# Fitting a nanobody to a patch of charge and grease

A surface that mixes charged and hydrophobic side chains asks two things of a binder: cover the greasy parts, and avoid burying a charge without a partner. This site on the S-adenosylmethionine decarboxylase proenzyme of a Chloroflexota bacterium is such a surface, with arginines scattered among nonpolar and acidic residues. All structures and binding effects below come from computer prediction, not from the bench.

The target: MTRRVIPTPYREKEREALVLGRHLLCEFWECDPQVLNSRRTLLTALRRAVRLSGGTLLGIKSHAFKPYGVSAVALLGESHMSIHTWPELGYAAVDVFTCGTTMDPYRGVEVLRHTLRAGRAIVREVERGPRVGEDG

The starting nanobody: QVKLQESGGGLVQPGGSLRLSCASSVPLSNFLRVGWYRQAPGKQRELVAGIIGEWYPTYADSVKGRFTISRDDAKNTVFLQMNSLTTEDTAVYYCNAELITGDDLINYWGQGTQVTVSS

The two are predicted to dock like this:
């Protein structure tokens, strides 16, 4: 007969808090098309979003597409932040991934929303590496 | 020019409830973060609750489960619903908003509203 450990509120809190990362997936609609098509403005926005969210910037790669659109990815000490734009639709796909507790990904998302002047935004949070059944 | 005005403070018995309001002179969407701080006599001002955009409310451990922050963008107003109050909640409560200006964050503060919990 296996011994069962009855979880306590403290142990359950520790188990629920033990995830490897938080990943925000964002749909930004009704953005400013001139901002969405400006590689320079988007790189500045990413650097600001990383700084104000408490992240550590390691590098950025970006590409401006023809006739429109920009993709940019910021590599962070805490994981990454990326943006892909469709200026012709007023749309940007943004994701912010952080592995730890020192960065606030919602601050990063809100800085980007403000910079893009998004009129409508949908934000979904996904837990990465959740620990299930650990405290058996 | 941003102005924040709190209201809803007062005297309440332990176990009671109050709802604080903070009216903003500009749309709440202009702010990166809005929230509530409090300062009891002889103590430092401490964060009570904050909300970044419309996405994620955060709370001090001492108020979790008892307080709820919310916002009504149509009224440019932030609320703090305070339930199950104890004497430890007695403080001046301040509305706070963070605005991005260029490369800086600027914090705006209201004048404060007194909350007193006593028998």
């Amino acid at each position: 007969m296996t011994r069962r450990v009855i979880p306590t509120p403290y142990r359950e809190k520790e188990r629920e808090a033990l995830v490897l990362g938080r990943h925000l997936l964002c749909e930004f609609w009704e953005c400013d098309p001139q901002v969405l098509n400006s590689r320079r403005t988007l790189l500045t926005a990413l650097r600001r979003a990383v700084r104000l969210s408490g992240g550590t910037l390691l590098g950025i790669k970006s590409h401006a597409f023809k006739p429109y659109g920009v993709s940019a990815v910021a590599l962070l000490g805490e994981s990454h932040m990326s943006i892909h734009t469709w200026p012709e639709l007023g749309y940007a796909a943004v994701d912010v991934f952080t592995c730890g507790t020192t960065m606030d990904p919602y601050r990063g998302v809100e800085v980007l929303r403000h910079t893009l002047r998004a009129g409508r935004a949908i934000v979904r949070e996904v837990e990465r590496g959740p620990r299930v059944g650990e405290d058996g | 020019q941003v102005k924040l005005q709190e209201s809803g403070g007062g005297l309440v018995q332990p176990g009671g409830s109050l709802r604080l309001s903070c009216a903003s002179s500009v749309p709440l969407s202009n702010f990166l973060r809005v929230g509530w701080y409090r300062q009891a006599p002889g103590k430092q001002r401490e964060l009570v609750a904050g909300i970044i955009g419309e996405w994620y409310p955060t709370y001090a451990d001492s108020v979790k489960g008892r307080f709820t922050i919310s916002r009504d963008d149509a009224k440019n107003t932030v609320f703090l619903q305070m339930n199950s109050l104890t004497t430890e909640d007695t403080a001046v409560y301040y509305c706070n908003a963070e605005l991005i200006t260029g490369d800086d964050l600027i914090n705006y503060w209201g004048q404060g509203t007194q909350v007193t919990v006593s028998s």

Numbering runs sequentially along each chain, with no antibody scheme. At the start, the binder's CDR1 and CDR2 lie against the target helix carrying Y106, R107 and E110, while CDR3 reaches across to a helix bearing R48, R51 and L52. A script picks the mutations, always in the binder, and each step is compared with the incumbent, the best design so far.

## Step 1: R33Y, I52K, G53A

Binder R33 sits near the like charge of target R107, I52 rests against target Y106, R107 and E110, and G53 grazes E110. In this variant, predicted recognition of the target is poorer than in the starting design, which stays. No reliable pose emerges. Lysine may suit the nonpolar role of I52 badly, but the three effects cannot be separated.

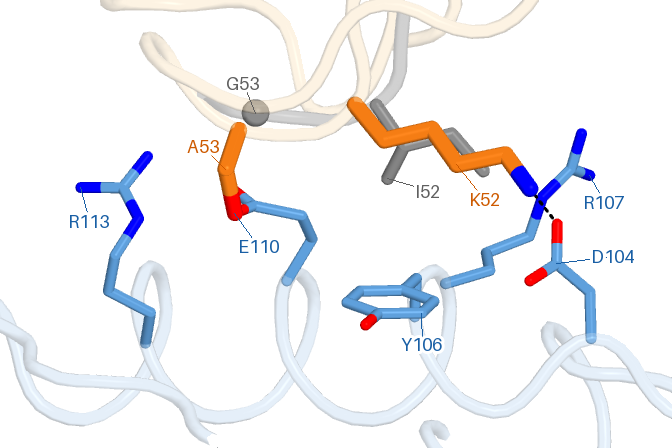
I52K and G53A near target Y106, R107 and E110, with old side chains gray, new ones orange and target residues blue. Throughout, dashed lines are the polar contacts of just the one model drawn; the discussion ignores those that don't recur across predictions.

## Step 2: Y56E

In CDR2, Y56 leans on target Y106. The variant behaves as an improved binder in the model and becomes the incumbent. E56 only brushes target V5, while binder W55 loses target R113 and binder I100 loses target V111. An acid might suit this arginine-rich surface, but the contacts do not explain the gain.

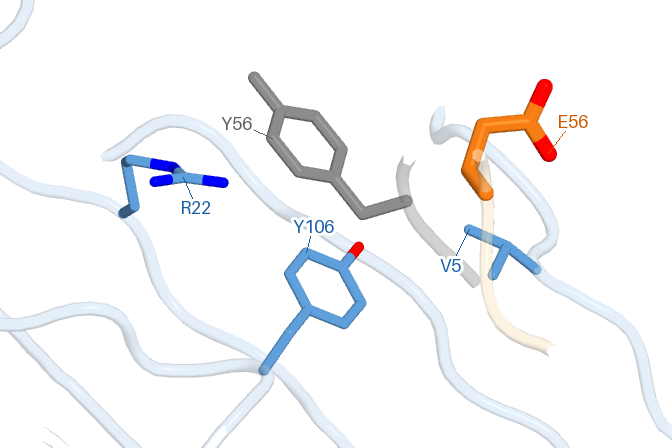
Y56E with target V5, R22 and Y106.

## Step 3: I52K, D103E, L105M

I52 lies along the target's Y106 helix. In CDR3, D103 forms a salt bridge with target R48 and a backbone hydrogen bond to R51, and L105 touches target L52. These mutations are predicted to make the nanobody bind far worse, with no dependable placement. I52K is again a suspect, though lengthening the acid could also upset its pairing.

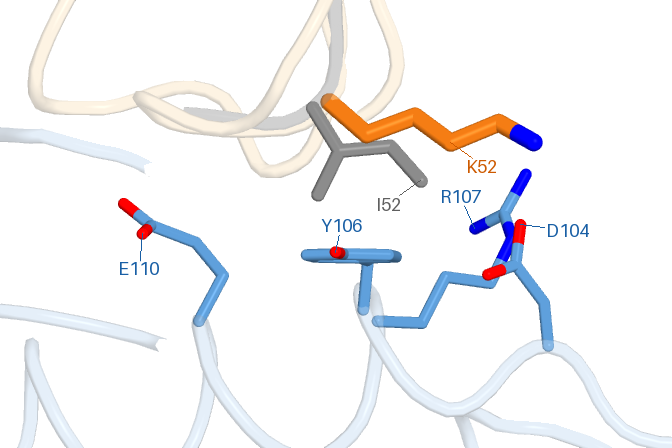
I52K overlaid on the earlier pose, beside target Y106, R107 and E110.

## Step 4: I52M, G53K, W55Q, E98K

I52 and G53 adjoin target E110. W55 hydrogen-bonds to it and nestles among target R3, Y106, V109, A121 and V123, while binder E98 pairs with target R107. Predicted recognition is far poorer than in the incumbent, and the pose is uncertain. Removing a large ring and pointing a positive charge at an arginine are both plausible causes.

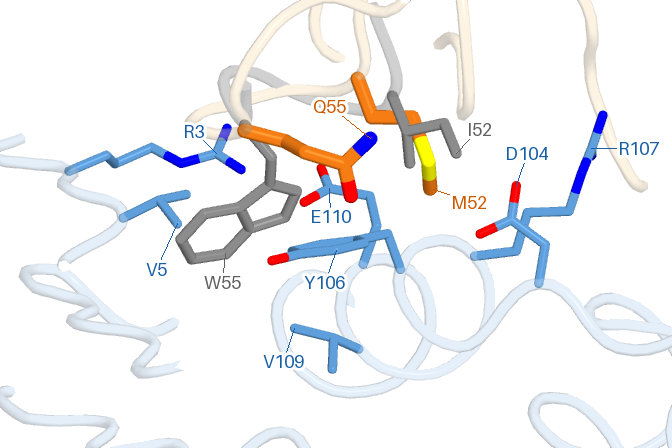
W55Q and I52M overlaid on the earlier pose, with target Y106, V109 and E110.

## Step 5: S29I, R33N, G53A

Binder S29 skims target H114, R33 neighbors target R107, and G53 lightly touches target R3 and E110. The variant is modelled as a compromised binder, without a trustworthy pose. As in step 1, replacing R33 and G53 together brings no benefit, even though it removes an apparent repulsion.

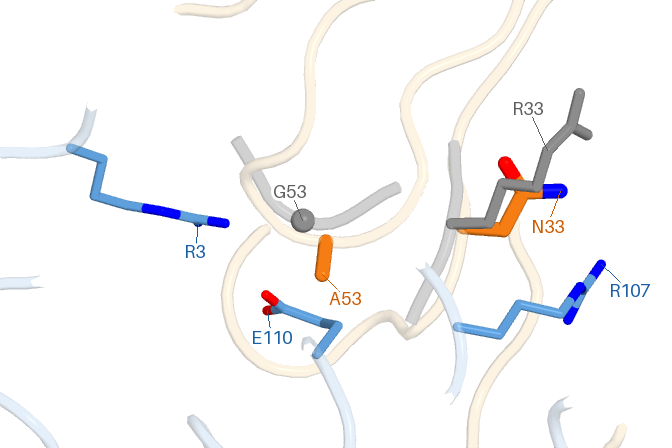
R33N and G53A overlaid on the earlier pose, near target R3, R107 and E110.

## Step 6: W55Q

Here W55 changes alone, giving up the ring that covers target Y106, V109 and V123 and hydrogen-bonds to E110. The mutation makes predicted binding far worse, and no convincing complex forms. Glutamine can still donate a hydrogen bond, so the missing aromatic surface is the likelier problem. This loss could by itself account for step 4.

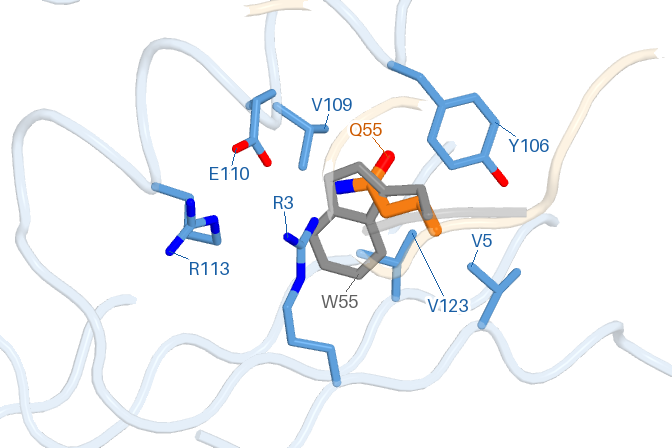
W55Q overlaid on the earlier pose, among target Y106, V109, E110 and V123.

## Step 7: L32Q, G53D, D103E, L105W

Binder L32 rests on target R107 and E110, G53 borders E110, D103 pairs with target R48, and L105 meets target L52. Computed recognition falls far below the incumbent's, leaving no credible pose. Possible costs include a polar group replacing leucine, an acid beside E110 and extra bulk in CDR3, but none is isolated.

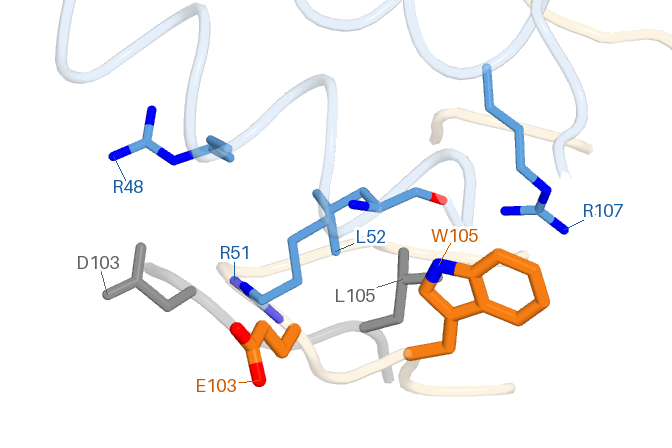
L105W and D103E overlaid on the earlier pose, facing target R48, R51 and L52.

## Step 8: S29Y, R33I, D103Y, L105E

In CDR1, S29 and R33 sit near target H114 and R107 respectively, while D103 and L105 engage the target's R48 helix. The variant behaves as a severely compromised binder in the prediction, which cannot settle on a placement. Tyrosine cannot keep the salt bridge, and glutamate is a poor partner for target L52, so CDR3 may be responsible.

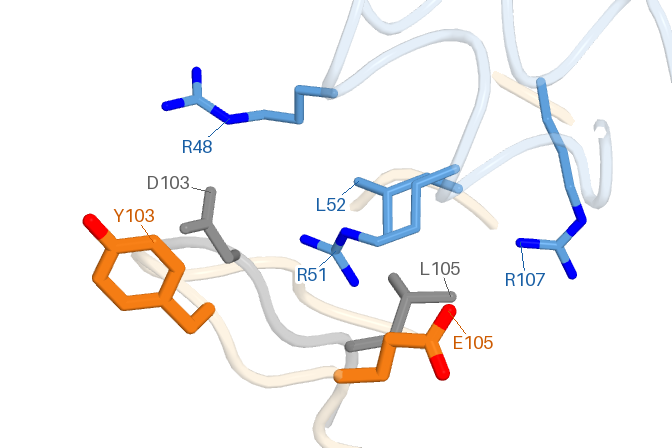
D103Y and L105E overlaid on the earlier pose, facing target R48, R51 and L52.

## Step 9: R33G, E98D, G102R

Binder R33 and E98 both sit by target R107, and the backbone of G102 hydrogen-bonds to target R48. The nanobody is expected to bind far worse with these mutations, and its position is unresolved. Aspartate may be too short to reach R107, and the new arginine could repel R48.

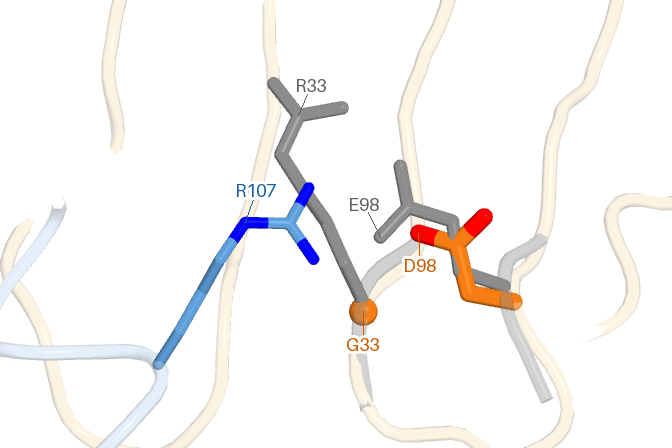
E98D and R33G overlaid on the earlier pose, beside target R107.

## Step 10: L32F

L32 lies against target R107 and E110. In the L32F variant, predicted recognition improves, making it the incumbent. The ring keeps both neighbors and adds target Y106, probably helping by covering more of the helix.

The pose also shifts. Binder R33 gains a salt bridge to target D104, which now lies near binder E98 too, and I100 meets target E110. Binder I52 leaves target R107 and E110, and W55 loses its hydrogen bond.

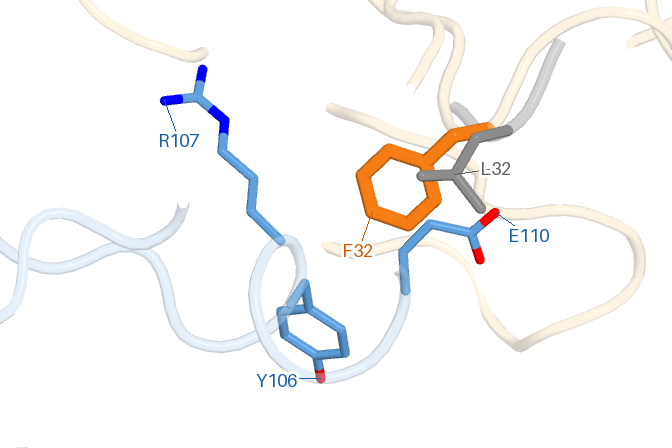
L32F with target Y106, R107 and E110, the old binder laid onto the new pose.

## Step 11: F31L, E56K, I100L

Binder F31 and E56 have no consistent target contact, while I100 touches target R107, E110 and V111. The variant is modelled as an improved binder, and all three mutations carry forward.

In a shifted pose, K56 forms a salt bridge with target E125, L100 meets target H114, and L31 grazes E110 and H114. Binder F32 trades target Y106 for V111, I52 regains R107 and E110, and R33 parts from D104. The new ion pair may help, but both an acid and a base at 56 have now appeared in gains, so charge is no simple explanation.

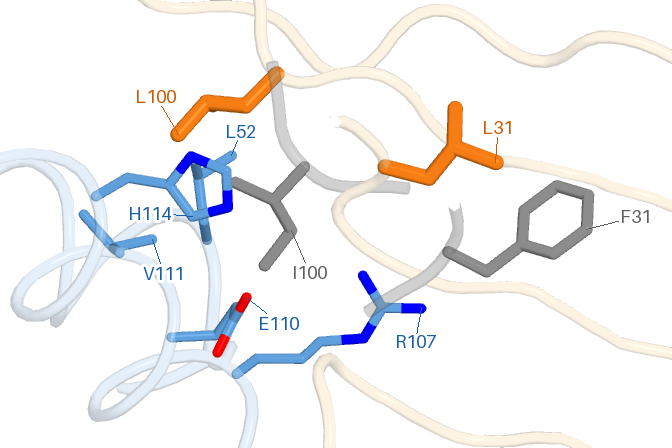
I100L and F31L near target E110, V111 and H114.

## Step 12: T58Y

T58, in CDR2, makes no lasting contact with the target. The mutation makes predicted binding worse and is set aside. The tyrosine finds no steady partner either, so the contacts leave the decline unexplained.

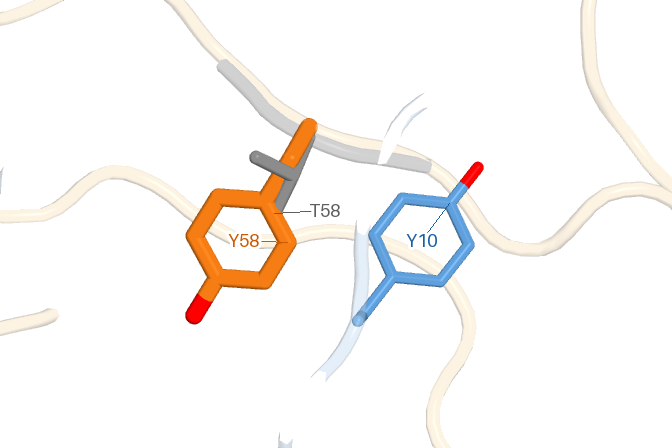
T58Y near target Y10, the old binder laid onto the new pose.

## Step 13: N30Q

Binder N30 just reaches target H114. With N30Q, computed recognition is about equal to that of the incumbent, which stays. Glutamine makes the same glancing contact, suggesting that a longer amide adds little at this edge.

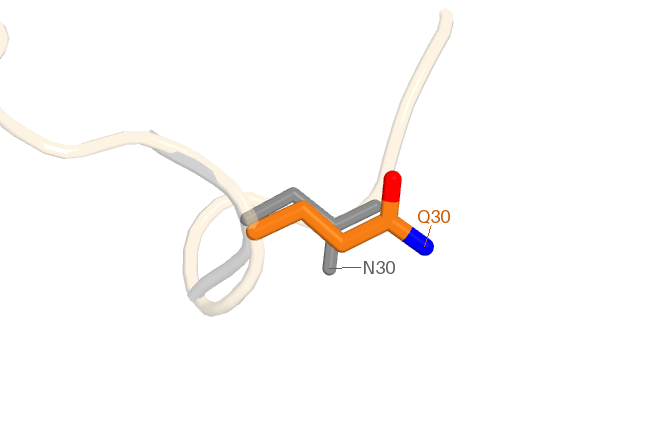
N30Q, with no target residue close enough to draw.

## Step 14: F32L

F32 covers target R107, E110 and V111, and this mutation restores the original leucine. The variant behaves as a severely compromised binder in the model. Leucine keeps E110 and V111 but misses R107, while binder L100 slides from target H114 to V111. Together with step 10, this suggests that the broader ring fits the helix better.

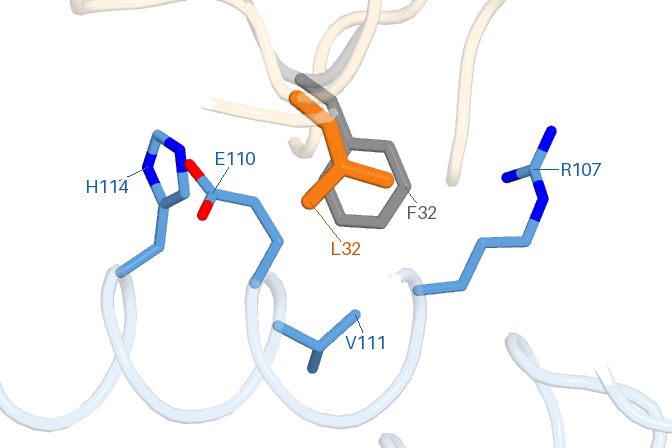
F32L against target R107, E110, V111 and H114.

## Step 15: V34A, E54S, W55Y, T58Y

Binder V34 and T58 lack steady target contacts, and E54 brushes target R113. W55 covers target Y106, V109, A121 and V123 and again hydrogen-bonds to E110. These mutations are predicted to make the nanobody bind better, and the set becomes the incumbent.

Y55 keeps Y106, V123 and the hydrogen bond, Y58 rests on target Y10, and A34 and S54 hold no contact. As the pose shifts, the backbones of binder S29 and L31 hydrogen-bond to target R113. F32 exchanges target R107 for H114, and I52 leaves R107 and E110. Tyrosine seems to preserve the aromatic surface that glutamine lacked at 55. No single mutation earns the credit, and T58Y, unfavorable alone, may depend on its companions.

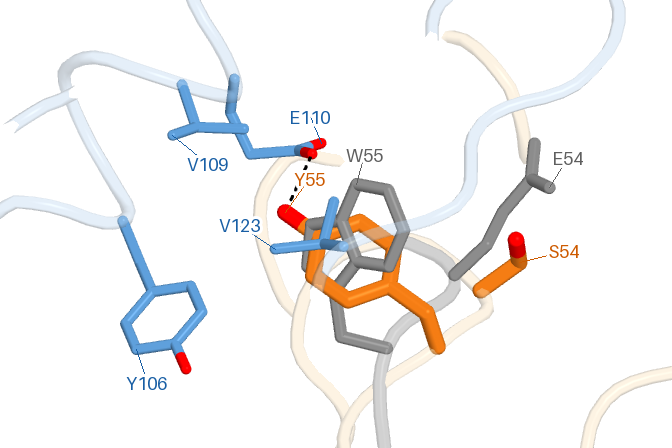
W55Y and E54S with target Y106, V109, E110 and V123, the old binder laid onto the new pose.

## Step 16: T101A

T101, in CDR3, has no regular target partner. Predicted recognition in the T101A variant roughly matches the incumbent's, so threonine stays. Alanine makes no contact either, which probably explains the tolerance. Elsewhere, binder Y58 picks up target P9, and binder N107 hydrogen-bonds to the backbone of target R4.

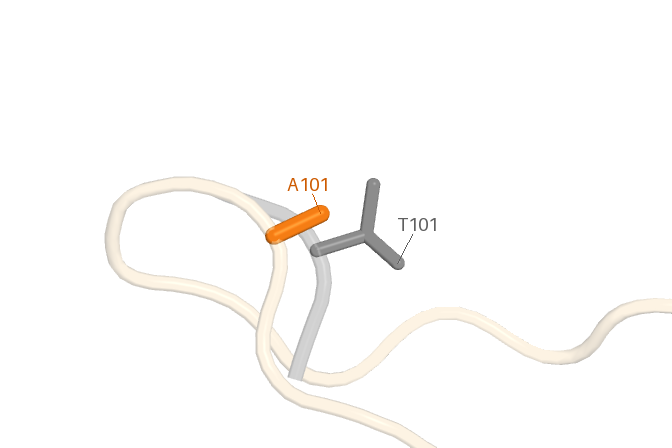
T101A, with no target residue near enough to show.

## Step 17: E98Y

Binder E98 holds its salt bridge to target R107. The variant is computed to be a badly compromised binder, with no reliable pose. This single change points to a need for the charge pair, though the ring's bulk may also interfere. The setbacks involving E98K and E98D fit a need for both the right charge and the right reach.

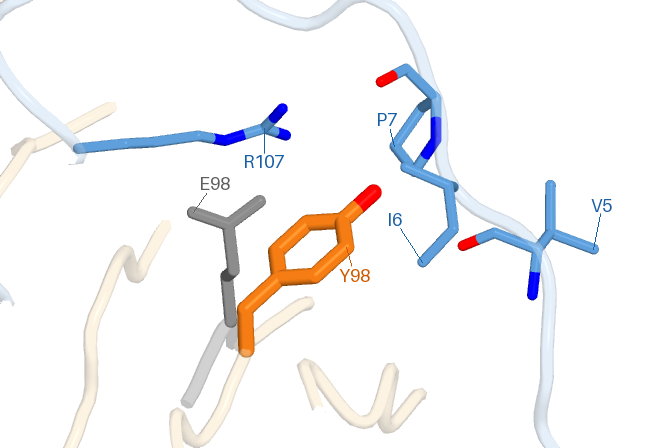
E98Y overlaid on the earlier pose, near target V5, I6, P7 and R107.

## Step 18: Y58I

Binder Y58 leans against target Y10. The mutation makes no clear difference to predicted binding, and the incumbent stands. Isoleucine also reaches Y10, although binder N107 loses a hydrogen bond to the backbone of target V5. Nonpolar contact seems to be enough here.

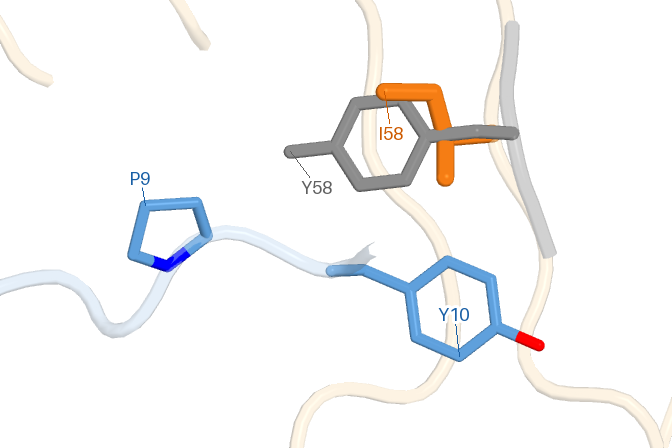
Y58I beside target P9 and Y10.

## What this target wants

The best design overall comes from step 15. It has a confidently modelled interface and is predicted to bind far better than the start, from which it differs by F31L, L32F, V34A, E54S, W55Y, Y56K, T58Y and I100L.

The final sequence: QVKLQESGGGLVQPGGSLRLSCASSVPLSNLFRAGWYRQAPGKQRELVAGIIGSYKPYYADSVKGRFTISRDDAKNTVFLQMNSLTTEDTAVYYCNAELLTGDDLINYWGQGTQVTVSS

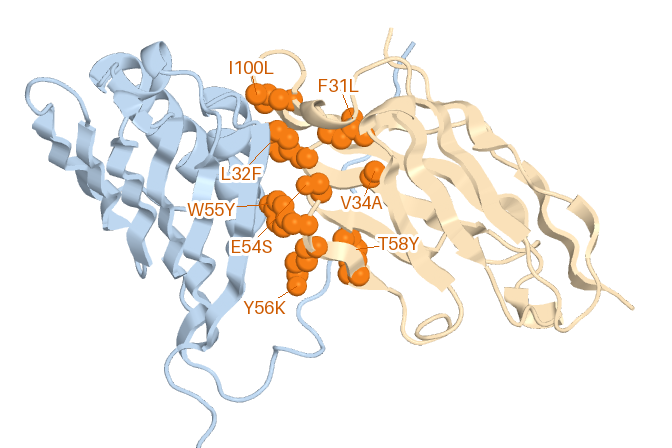
The final complex, with the target pale blue, the binder pale orange and side chains that differ from the start as orange spheres.

The predictions most clearly favor three binder features: phenylalanine at 32, over target E110, V111 and H114; tyrosine or tryptophan at 55, covering target Y106 and V123 and hydrogen-bonding to E110; and glutamate at 98, paired with target R107.

They also favor keeping binder I52 against target Y106, D103 paired with target R48 and R51, and L105 against target L52. Binder R33 bridges to target D104 in the final model, despite sitting near R107. These four only ever change alongside other mutations, so the evidence is weaker.

The edges look more forgiving. Binder position 58 accepts tyrosine or isoleucine against target Y10, and 30 and 101 tolerate modest swaps. K56 ends up against target Y10 and Y106, near the like charge of R15, so its earlier salt bridge seems dispensable.

The changes to avoid, by these predictions, are shrinking the ring at 32 to leucine, trading the ring at 55 for a polar amide, and removing the acid that answers target R107.